Student: The target is molybdenum cofactor cytidylyltransferase from Mesobacillus foraminis.

Target sequence: MGRNKLGMRVGGGTIGGMAFHAAFQSNLDQIIVVTQKGDTLGWMEPPICPSSRWTQAECEEAAAGQAYSLRRGVQAAIECKSDGIVVLLADQPFVQSAMINHLLSIFRTIMEDGEEVGVIASRHEGRQQPPLLFSESQFSKLLKLRGDTGARKIIQGMPKNLCRSIDYQDWRPFYDIDTEDDYLWIMGNKH

Starting binder: VTAIILDFSDYEELMYLLYLLQNDDDDDDDEDDDERRRRFLAANRERRRATKERWRRRFDKEQ

In silico complex, binder last:
């Protein structure tokens, strides 16, 4: 019997549950869990209680890729009147609330100073990656993504002064569990 | 600010989005957008695999 990878246990919870709880324990106002249609969130450990701070947003085309899940999440954030989004991946169970709070802190400081920002990215070994913060100013571009021909013309390059990065030395928060080998190695079962 | 928690299937799309948002040089080359995207994603996938192998090796050595 194969295991749903988000429901596989790592330390204090499941892969997806660890990522969710890092977000829930952060200073975020709202959390949107984007799932395929019919997902019961049964993979979530520790269990989550109903709360006004999180919602499930189902996406019928999620399996198709092509940014369908991202666009669904952005639409839900717009409905919540968000001034920005933090994008997290459910298969990165060791992401830390402190990393999320760092993005929020820099974002708030920039906005309070009357300055402009488009993206604040986490960075490790020179590579930008999730967790990512997008300012509301980028939502219309995100909604136009299709992952196909013409995407470049729709999404203009951003001047470098609208993109900020936060460097991290620790690789562990960025380790995504994609394969059985990824999982077994993390759990110490390398033999 | 609102978190959006996505499954891994959108990782490659996010990485390509970051590439597009940071590159404002439209040098008018004739490269097809689909070809550019495919080339980026293939390179990124290989880079990610190699990176995880390096992290594992480094961790094992330091134990």
């Amino acid at each position: 019997m194969g295991r749903n990878k988000l429901g596989m246990r790592v330390g204090g919870g499941t892969i997806g549950g660890m990522a969710f709880h890092a977000a829930f324990q952060s200073n975020l106002d709202q959390i949107i869990v984007v799932t395929q249609k019919g997902d019961t969130l049964g993979w979530m450990e520790p269990p989550i209680c109903p709360s006004s701070r999180w919602t499930q947003a189902e996406c019928e085309e999620a399996a198709a890729g092509q940014a369908y899940s991202l666009r669904r999440g952005v639409q839900a954030a717009i409905e919540c009147k968000s001034d920005g989004i933090v994008v997290l991946l459910a298969d990165q169970p060791f992401v830390q609330s402190a990393m999320i709070n760092h993005l929020l802190s820099i974002f708030r400081t920039i906005m309070e100073d009357g300055e402009e920002v488009g993206v604040i990215a986490s960075r490790h070994e020179g590579r930008q990656q999730p967790p990512l913060l997008f300012s509301e100013s980028q939502f219309s571009k995100l909604l136009k993504l299709r992952g196909d021909t013409g995407a470049r013309k729709i999404i203009q390059g951003m001047p470098k002064n609208l993109c900020r990065s936060i460097d991290y030395q620790d690789w562990r928060p960025f380790y995504d569990i994609d394969t059985e080998d990824d999982y077994l190695w993390i759990m110490g079962n390398k033999h | 600010v609102t978190a959006i928690i996505l499954d891994f299937s959108d990782y490659e799309e996010l990485m390509y989005l970051l590439y597009l948002l940071q590159n404002d040089d439209d040098d008018d080359d004739d490269e097809d957008d689909d070809e550019r995207r495919r080339r980026f994603l293939a390179a990124n996938r290989e880079r990610r695999r190699a990176t995880k192998e390096r992290w594992r090796r480094r961790f094992d050595k330091e134990q």

Tutor: Every structure and binding outcome here is computed rather than measured.

Student: Binder Ile5, in the strand, packs against target Phe20, Ile31, Val33, Leu88 and Ala90. Is Ile5Leu predicted to strengthen or weaken binding?

Tutor: Neither; predicted binding stays about the same. Leucine loses Ile31 but keeps the other contacts and the backbone hydrogen bonds to target Ile32 and Val34, so it seems an adequate substitute. The starting design remains the current lead.

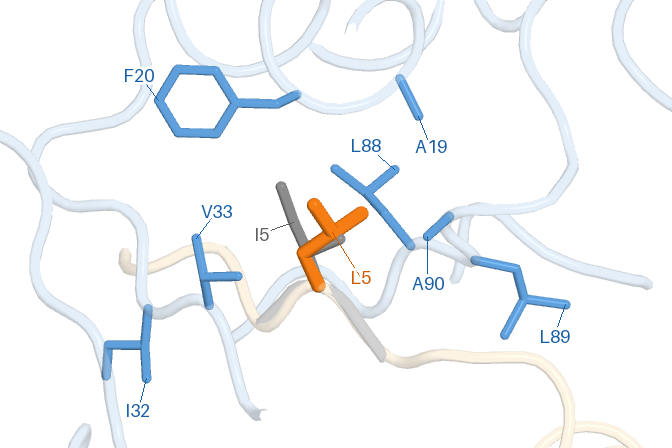
Ile5Leu near target Phe20, Val33 and Leu88, with the old side chain gray, the new one orange and target residues blue. Each close-up shows one of several predicted models, with close polar atoms joined by dashes; the text follows the consensus of the predictions, so the two can differ.

Student: In the binder's second helix, Lys52 forms salt bridges with target Asp176 and Asp182, while Arg56 pairs with Asp182 and hydrogen-bonds to Tyr175. Does Lys52Val with Arg56Phe improve complementarity?

Tutor: No, predicted binding worsens. Valine only grazes Tyr175, and phenylalanine rests against Tyr175 and Trp185. Removing both positive charges from an acidic patch is the likely cost, though their shares can't be separated.

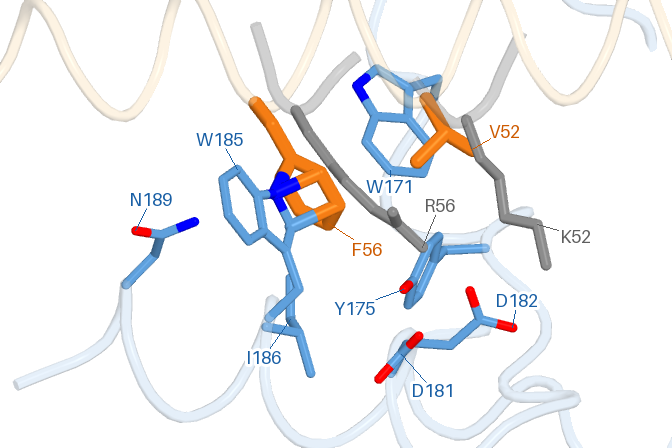
Lys52Val and Arg56Phe near target Tyr175, Asp182 and Trp185.

Student: Consider Phe8Thr with Asp33Glu. The binder's loop residue Phe8 touches target Asp91 and Asp176, and its Asp33 hydrogen-bonds to the target's Gly150 backbone. Does this raise, lower or preserve binding?

Tutor: It is predicted to preserve it. Threonine finds no lasting partner, while glutamate lies against target Thr149 and Arg152. The original contacts seem dispensable, and the current lead stands.

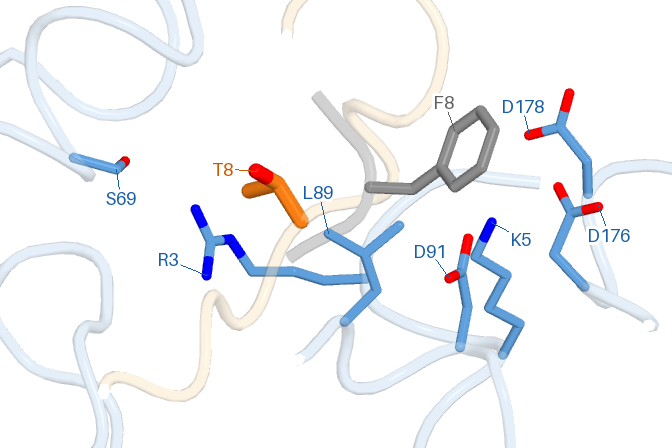
Phe8Thr near target Asp91 and Asp176.

Student: Binder Asp7 skims target Leu89 and Ala90, and Asp34 rests on target Thr149. Could Asp7Met with Asp34His weaken the interaction?

Tutor: Unlikely; it should stay similar in the model. Methionine reaches target Leu6, Thr35 and Trp43, while histidine just brushes Asp148. Contacts slip elsewhere, perhaps offsetting the gains, and neither edit is kept.

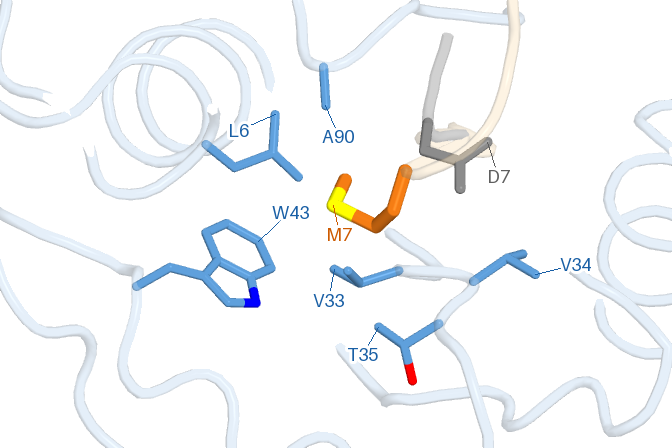
Asp7Met near target Leu6, Thr35 and Trp43.

Student: Ser9, in the same binder loop, hardly reaches target Ala62. Is Ser9Met predicted to strengthen or weaken binding?

Tutor: It is predicted to strengthen it. Methionine packs against target Gln66 and Leu89, and binder Asp7 gains a backbone hydrogen bond to target Val34. The longer, nonpolar side chain probably fills space that serine leaves empty. This mutant becomes the current lead.

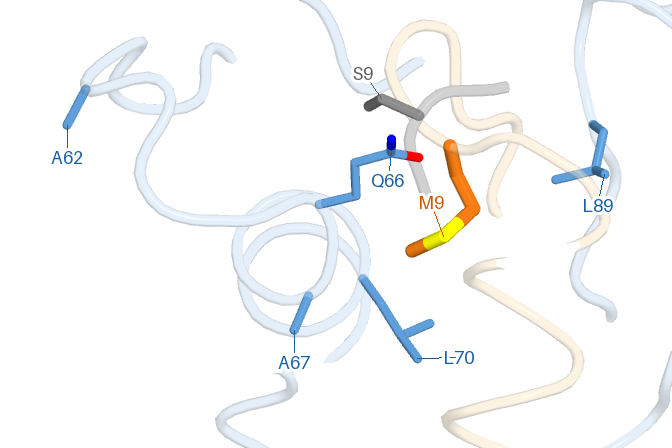
Ser9Met near target Ala62, Gln66 and Leu89.

Student: Binder Ile5 still sits against target Phe20 and Leu88, and Phe59, in the second helix, touches target Trp171, Trp185 and Asn189. Does Ile5Leu with Phe59Leu improve the fit?

Tutor: No, modelled binding worsens. Leu5 trades Ile31 for Val33, and Leu59 keeps the same neighbors. Since Ile5Leu alone was neutral earlier, I suspect the loss of an aromatic ring beside the tryptophans, but this mutant doesn't isolate that.

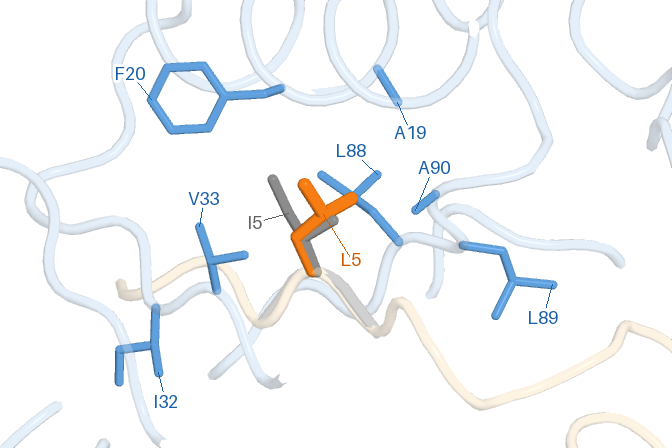
Ile5Leu near target Phe20, Val33 and Leu88.

Student: Consider Arg56Lys. The binder's arginine engages target Tyr175, Asp182 and Trp185. What happens to binding?

Tutor: The prediction is that it holds. Lysine gives up the hydrogen bond to Tyr175 but packs on both rings and retains the Asp182 salt bridge, suggesting that either positive side chain serves. The current lead keeps arginine.

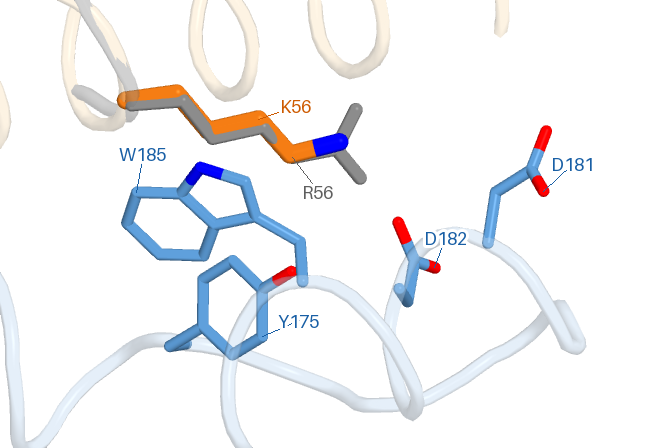
Arg56Lys near target Tyr175, Asp182 and Trp185.

Student: Binder Phe8 now lies against target Thr35 and Gln36, and Asp60 grazes target Trp185 and Asn189. Could Phe8Pro with Asp60Glu weaken the interaction?

Tutor: Yes, the prediction is weaker binding. Glutamate hydrogen-bonds to Trp185, but proline sits by target Lys5 and Asp91, and binder Asp7 loses its backbone bond to target Val34. Proline's rigidity may distort the loop, although neither edit is tested alone.

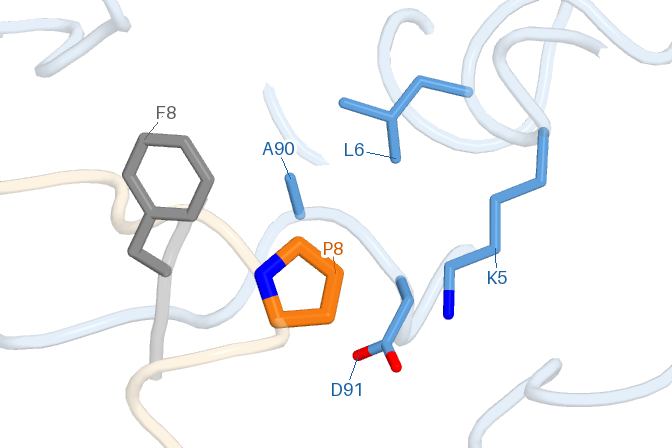
Phe8Pro near target Lys5 and Asp91, with the old binder laid onto the new pose.

Student: Leu14, in the binder's first helix, nestles among target Val87, Leu89, Pro130 and Leu132. Is Leu14Tyr predicted to strengthen or weaken binding?

Tutor: It is predicted to weaken it greatly. Tyrosine touches the same residues, but nearby binder Asp10 and Tyr11 lose hydrogen bonds to target Gln66 and Gln128. A bulky ring with a polar hydroxyl probably fits this hydrophobic pocket poorly and displaces the helix.

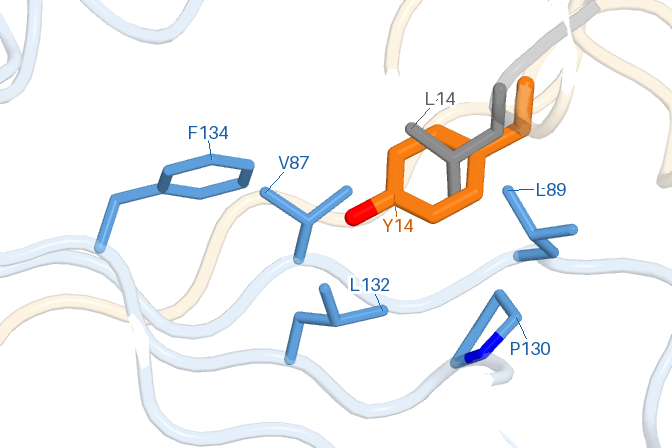
Leu14Tyr among target Val87, Leu89, Pro130 and Leu132.

Student: One turn along, binder Leu18 contacts target Gln128, Leu132 and Phe134. Does Leu18Phe improve complementarity?

Tutor: No, predicted binding is essentially unchanged. Phenylalanine keeps those partners and adds Val119, while a few contacts shift elsewhere. There seems to be room for a ring here, but no advantage, so leucine stays.

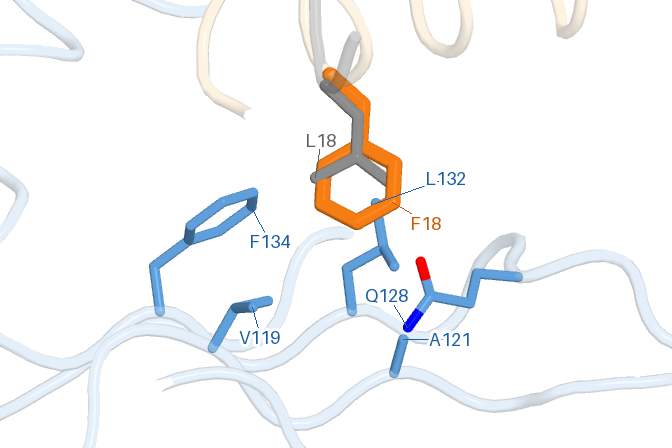
Leu18Phe near target Val119, Leu132 and Phe134.

Student: Consider Leu21Val with Asp24Gly. Binder Leu21 packs against target Phe134, Lys141, Leu142 and Leu145, with a backbone bond to Met158; loop residue Asp24 skims target Gln156 and Gly157. Is binding raised, lowered or preserved?

Tutor: Raised, the model predicts. Valine keeps Phe134 and Lys141, and glycine makes little contact. Binder Gln22 takes over the backbone bond to target Met158, and Asp25 forms one with target Ile155. A smaller side chain and a more flexible loop may let the backbone settle, but neither edit can be credited alone. Both join Met9 in the current lead.

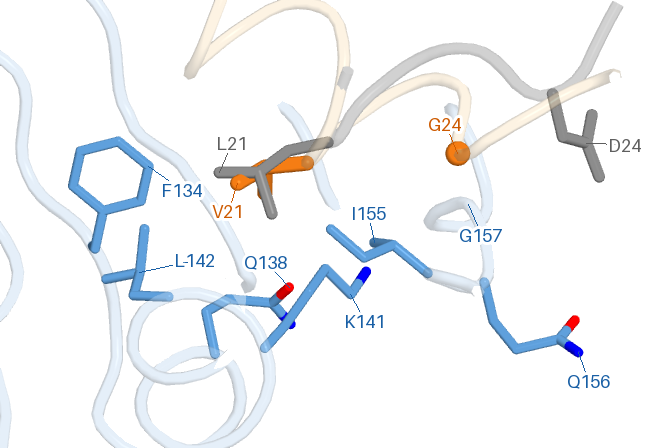
Leu21Val and Asp24Gly near target Phe134, Lys141 and Ile155.

Student: Binder Glu62, near the chain's end, has no consistent target contact. Could Glu62Asp weaken the interaction?

Tutor: Unlikely; predicted binding stays similar. Aspartate also has no partner, so shortening it presumably matters little. The edit is dropped.

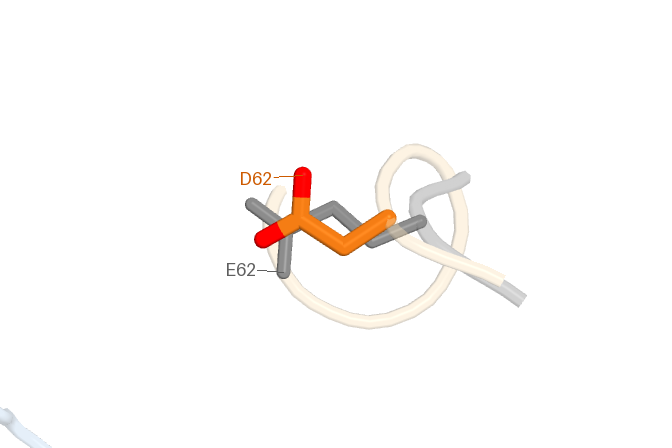
Glu62Asp, with no target residue close enough to draw.

Student: Binder Thr2 hydrogen-bonds to target Ser82 and packs on Gln30, Ile32 and Ala77. Arg48, in the second helix, bonds to target Gln129, Phe174 and Asp176. Is Thr2Val with Arg48His predicted to strengthen or weaken binding?

Tutor: Neither; it is predicted to stay level. Valine, shaped much like threonine, keeps the packing and strand pairing. Histidine replaces the Asp176 salt bridge with a hydrogen bond, which may suffice. The current lead is unchanged.

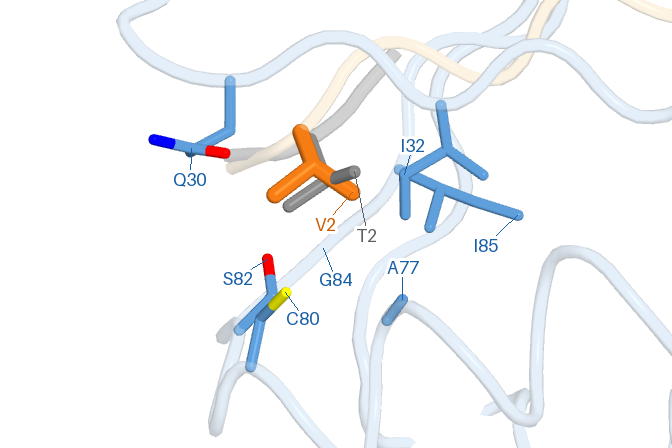
Thr2Val near target Ile32, Ala77 and Ser82.

Student: Binder Ile5 packs against target Phe20, Ile31, Leu88 and Ala90, and Phe8 now touches target Gln36 and Gln66. Does Ile5Asp with Phe8Trp improve the fit?

Tutor: No, computed binding is about the same, and neither edit is kept. Aspartate retains only the backbone bonds, while tryptophan meets target Arg3 and Gln36. A charge among hydrophobic residues is usually costly, and the contacts don't explain this tolerance.

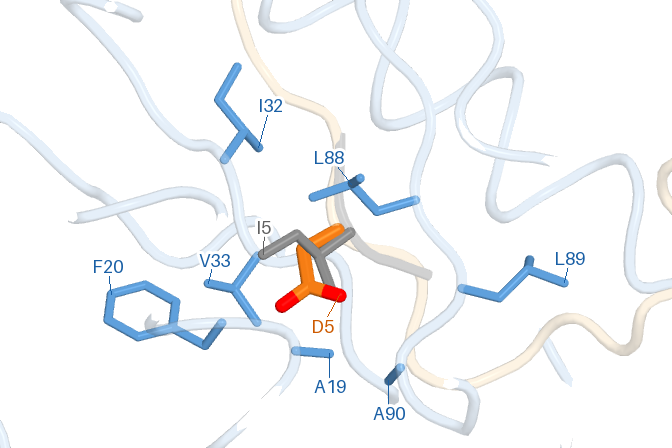
Ile5Asp near target Phe20, Leu88 and Ala90.

Student: Consider Leu17Phe with Leu18Phe. Binder Leu17 touches target Ala67 and Leu145, and Leu18 touches target Val119, Gln128, Leu132 and Phe134. Which way does binding go?

Tutor: It is predicted to hold steady. Phe17 adds target Gln66 and Leu70, and Phe18 adds Ala121. Leucine apparently covers these surfaces well enough, and the current lead keeps both leucines.

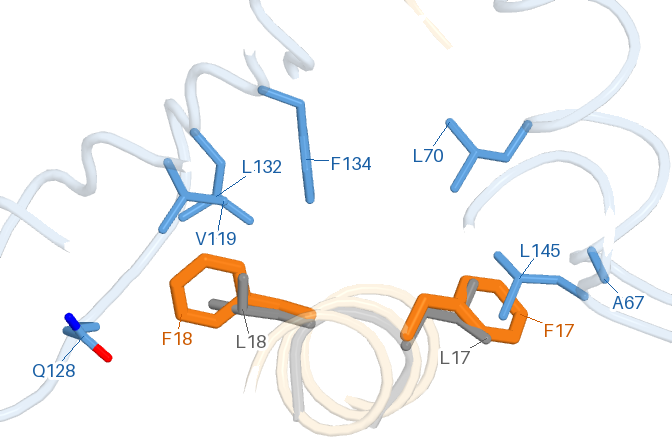
Leu17Phe and Leu18Phe near target Leu70, Phe134 and Leu145.

Student: Binder Val1 tucks against target Leu28, Ile85, Leu104 and Phe107, and Gln22 pairs its backbone with target Met158. Could Val1Ser with Gln22Ala weaken the interaction?

Tutor: Yes, the model expects weaker binding. Alanine retains the Met158 bond, whereas serine keeps backbone bonding but loses the hydrophobic packing. That makes Val1Ser the likelier cause, though it isn't tested separately.

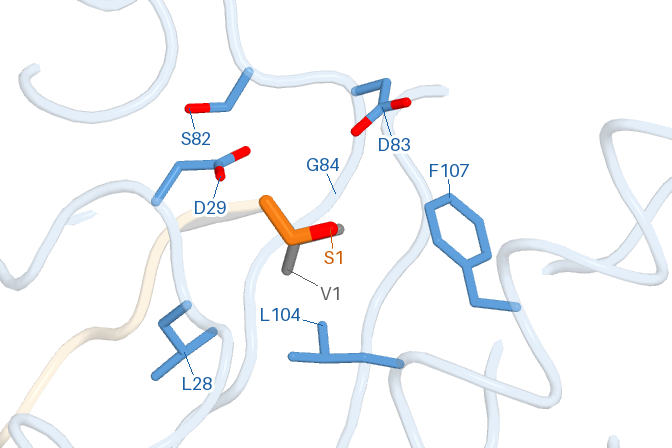
Val1Ser near target Leu28, Leu104 and Phe107.

Student: Which design comes out best overall?

Tutor: The one carrying Ser9Met, Leu21Val and Asp24Gly. It is predicted to bind far better than the start, with a confidently modelled interface.

Final binder: VTAIILDFMDYEELMYLLYLVQNGDDDDDDEDDDERRRRFLAANRERRRATKERWRRRFDKEQ

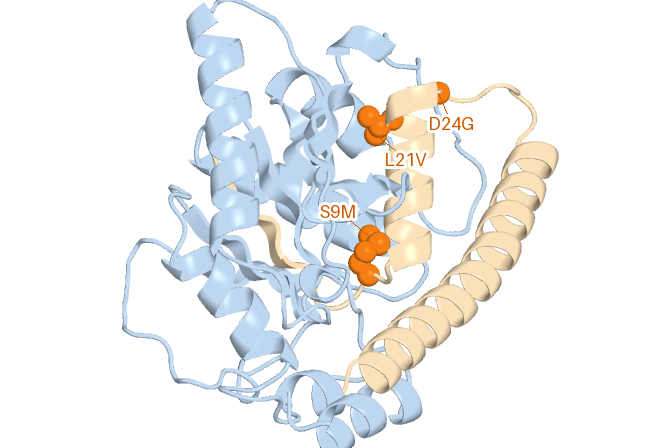
The final complex, with the target pale blue, the binder pale orange and side chains that differ from the start as orange spheres.

Student: What does this target want from a binder?

Tutor: The predictions favor a strand at binder positions 2 to 6 that pairs with target Gln30 to Val34 on one side and Gly84 to Ala90 on the other, preceded by a hydrophobic Val1. They favor methionine at 9 and leucine at 14, while 17 and 18 accept leucine or phenylalanine. Val21 and Gly24 are favored as a pair.

In the second helix, they favor positive charges at 52 and 56, facing target Asp176 and Asp182, and probably an aromatic residue at 59 beside the tryptophans.

The clearest thing to avoid is tyrosine at 14. Removing both of those charges also fares worse in the predictions, and proline at 8 and serine at 1 are suspect, though each comes with a second edit.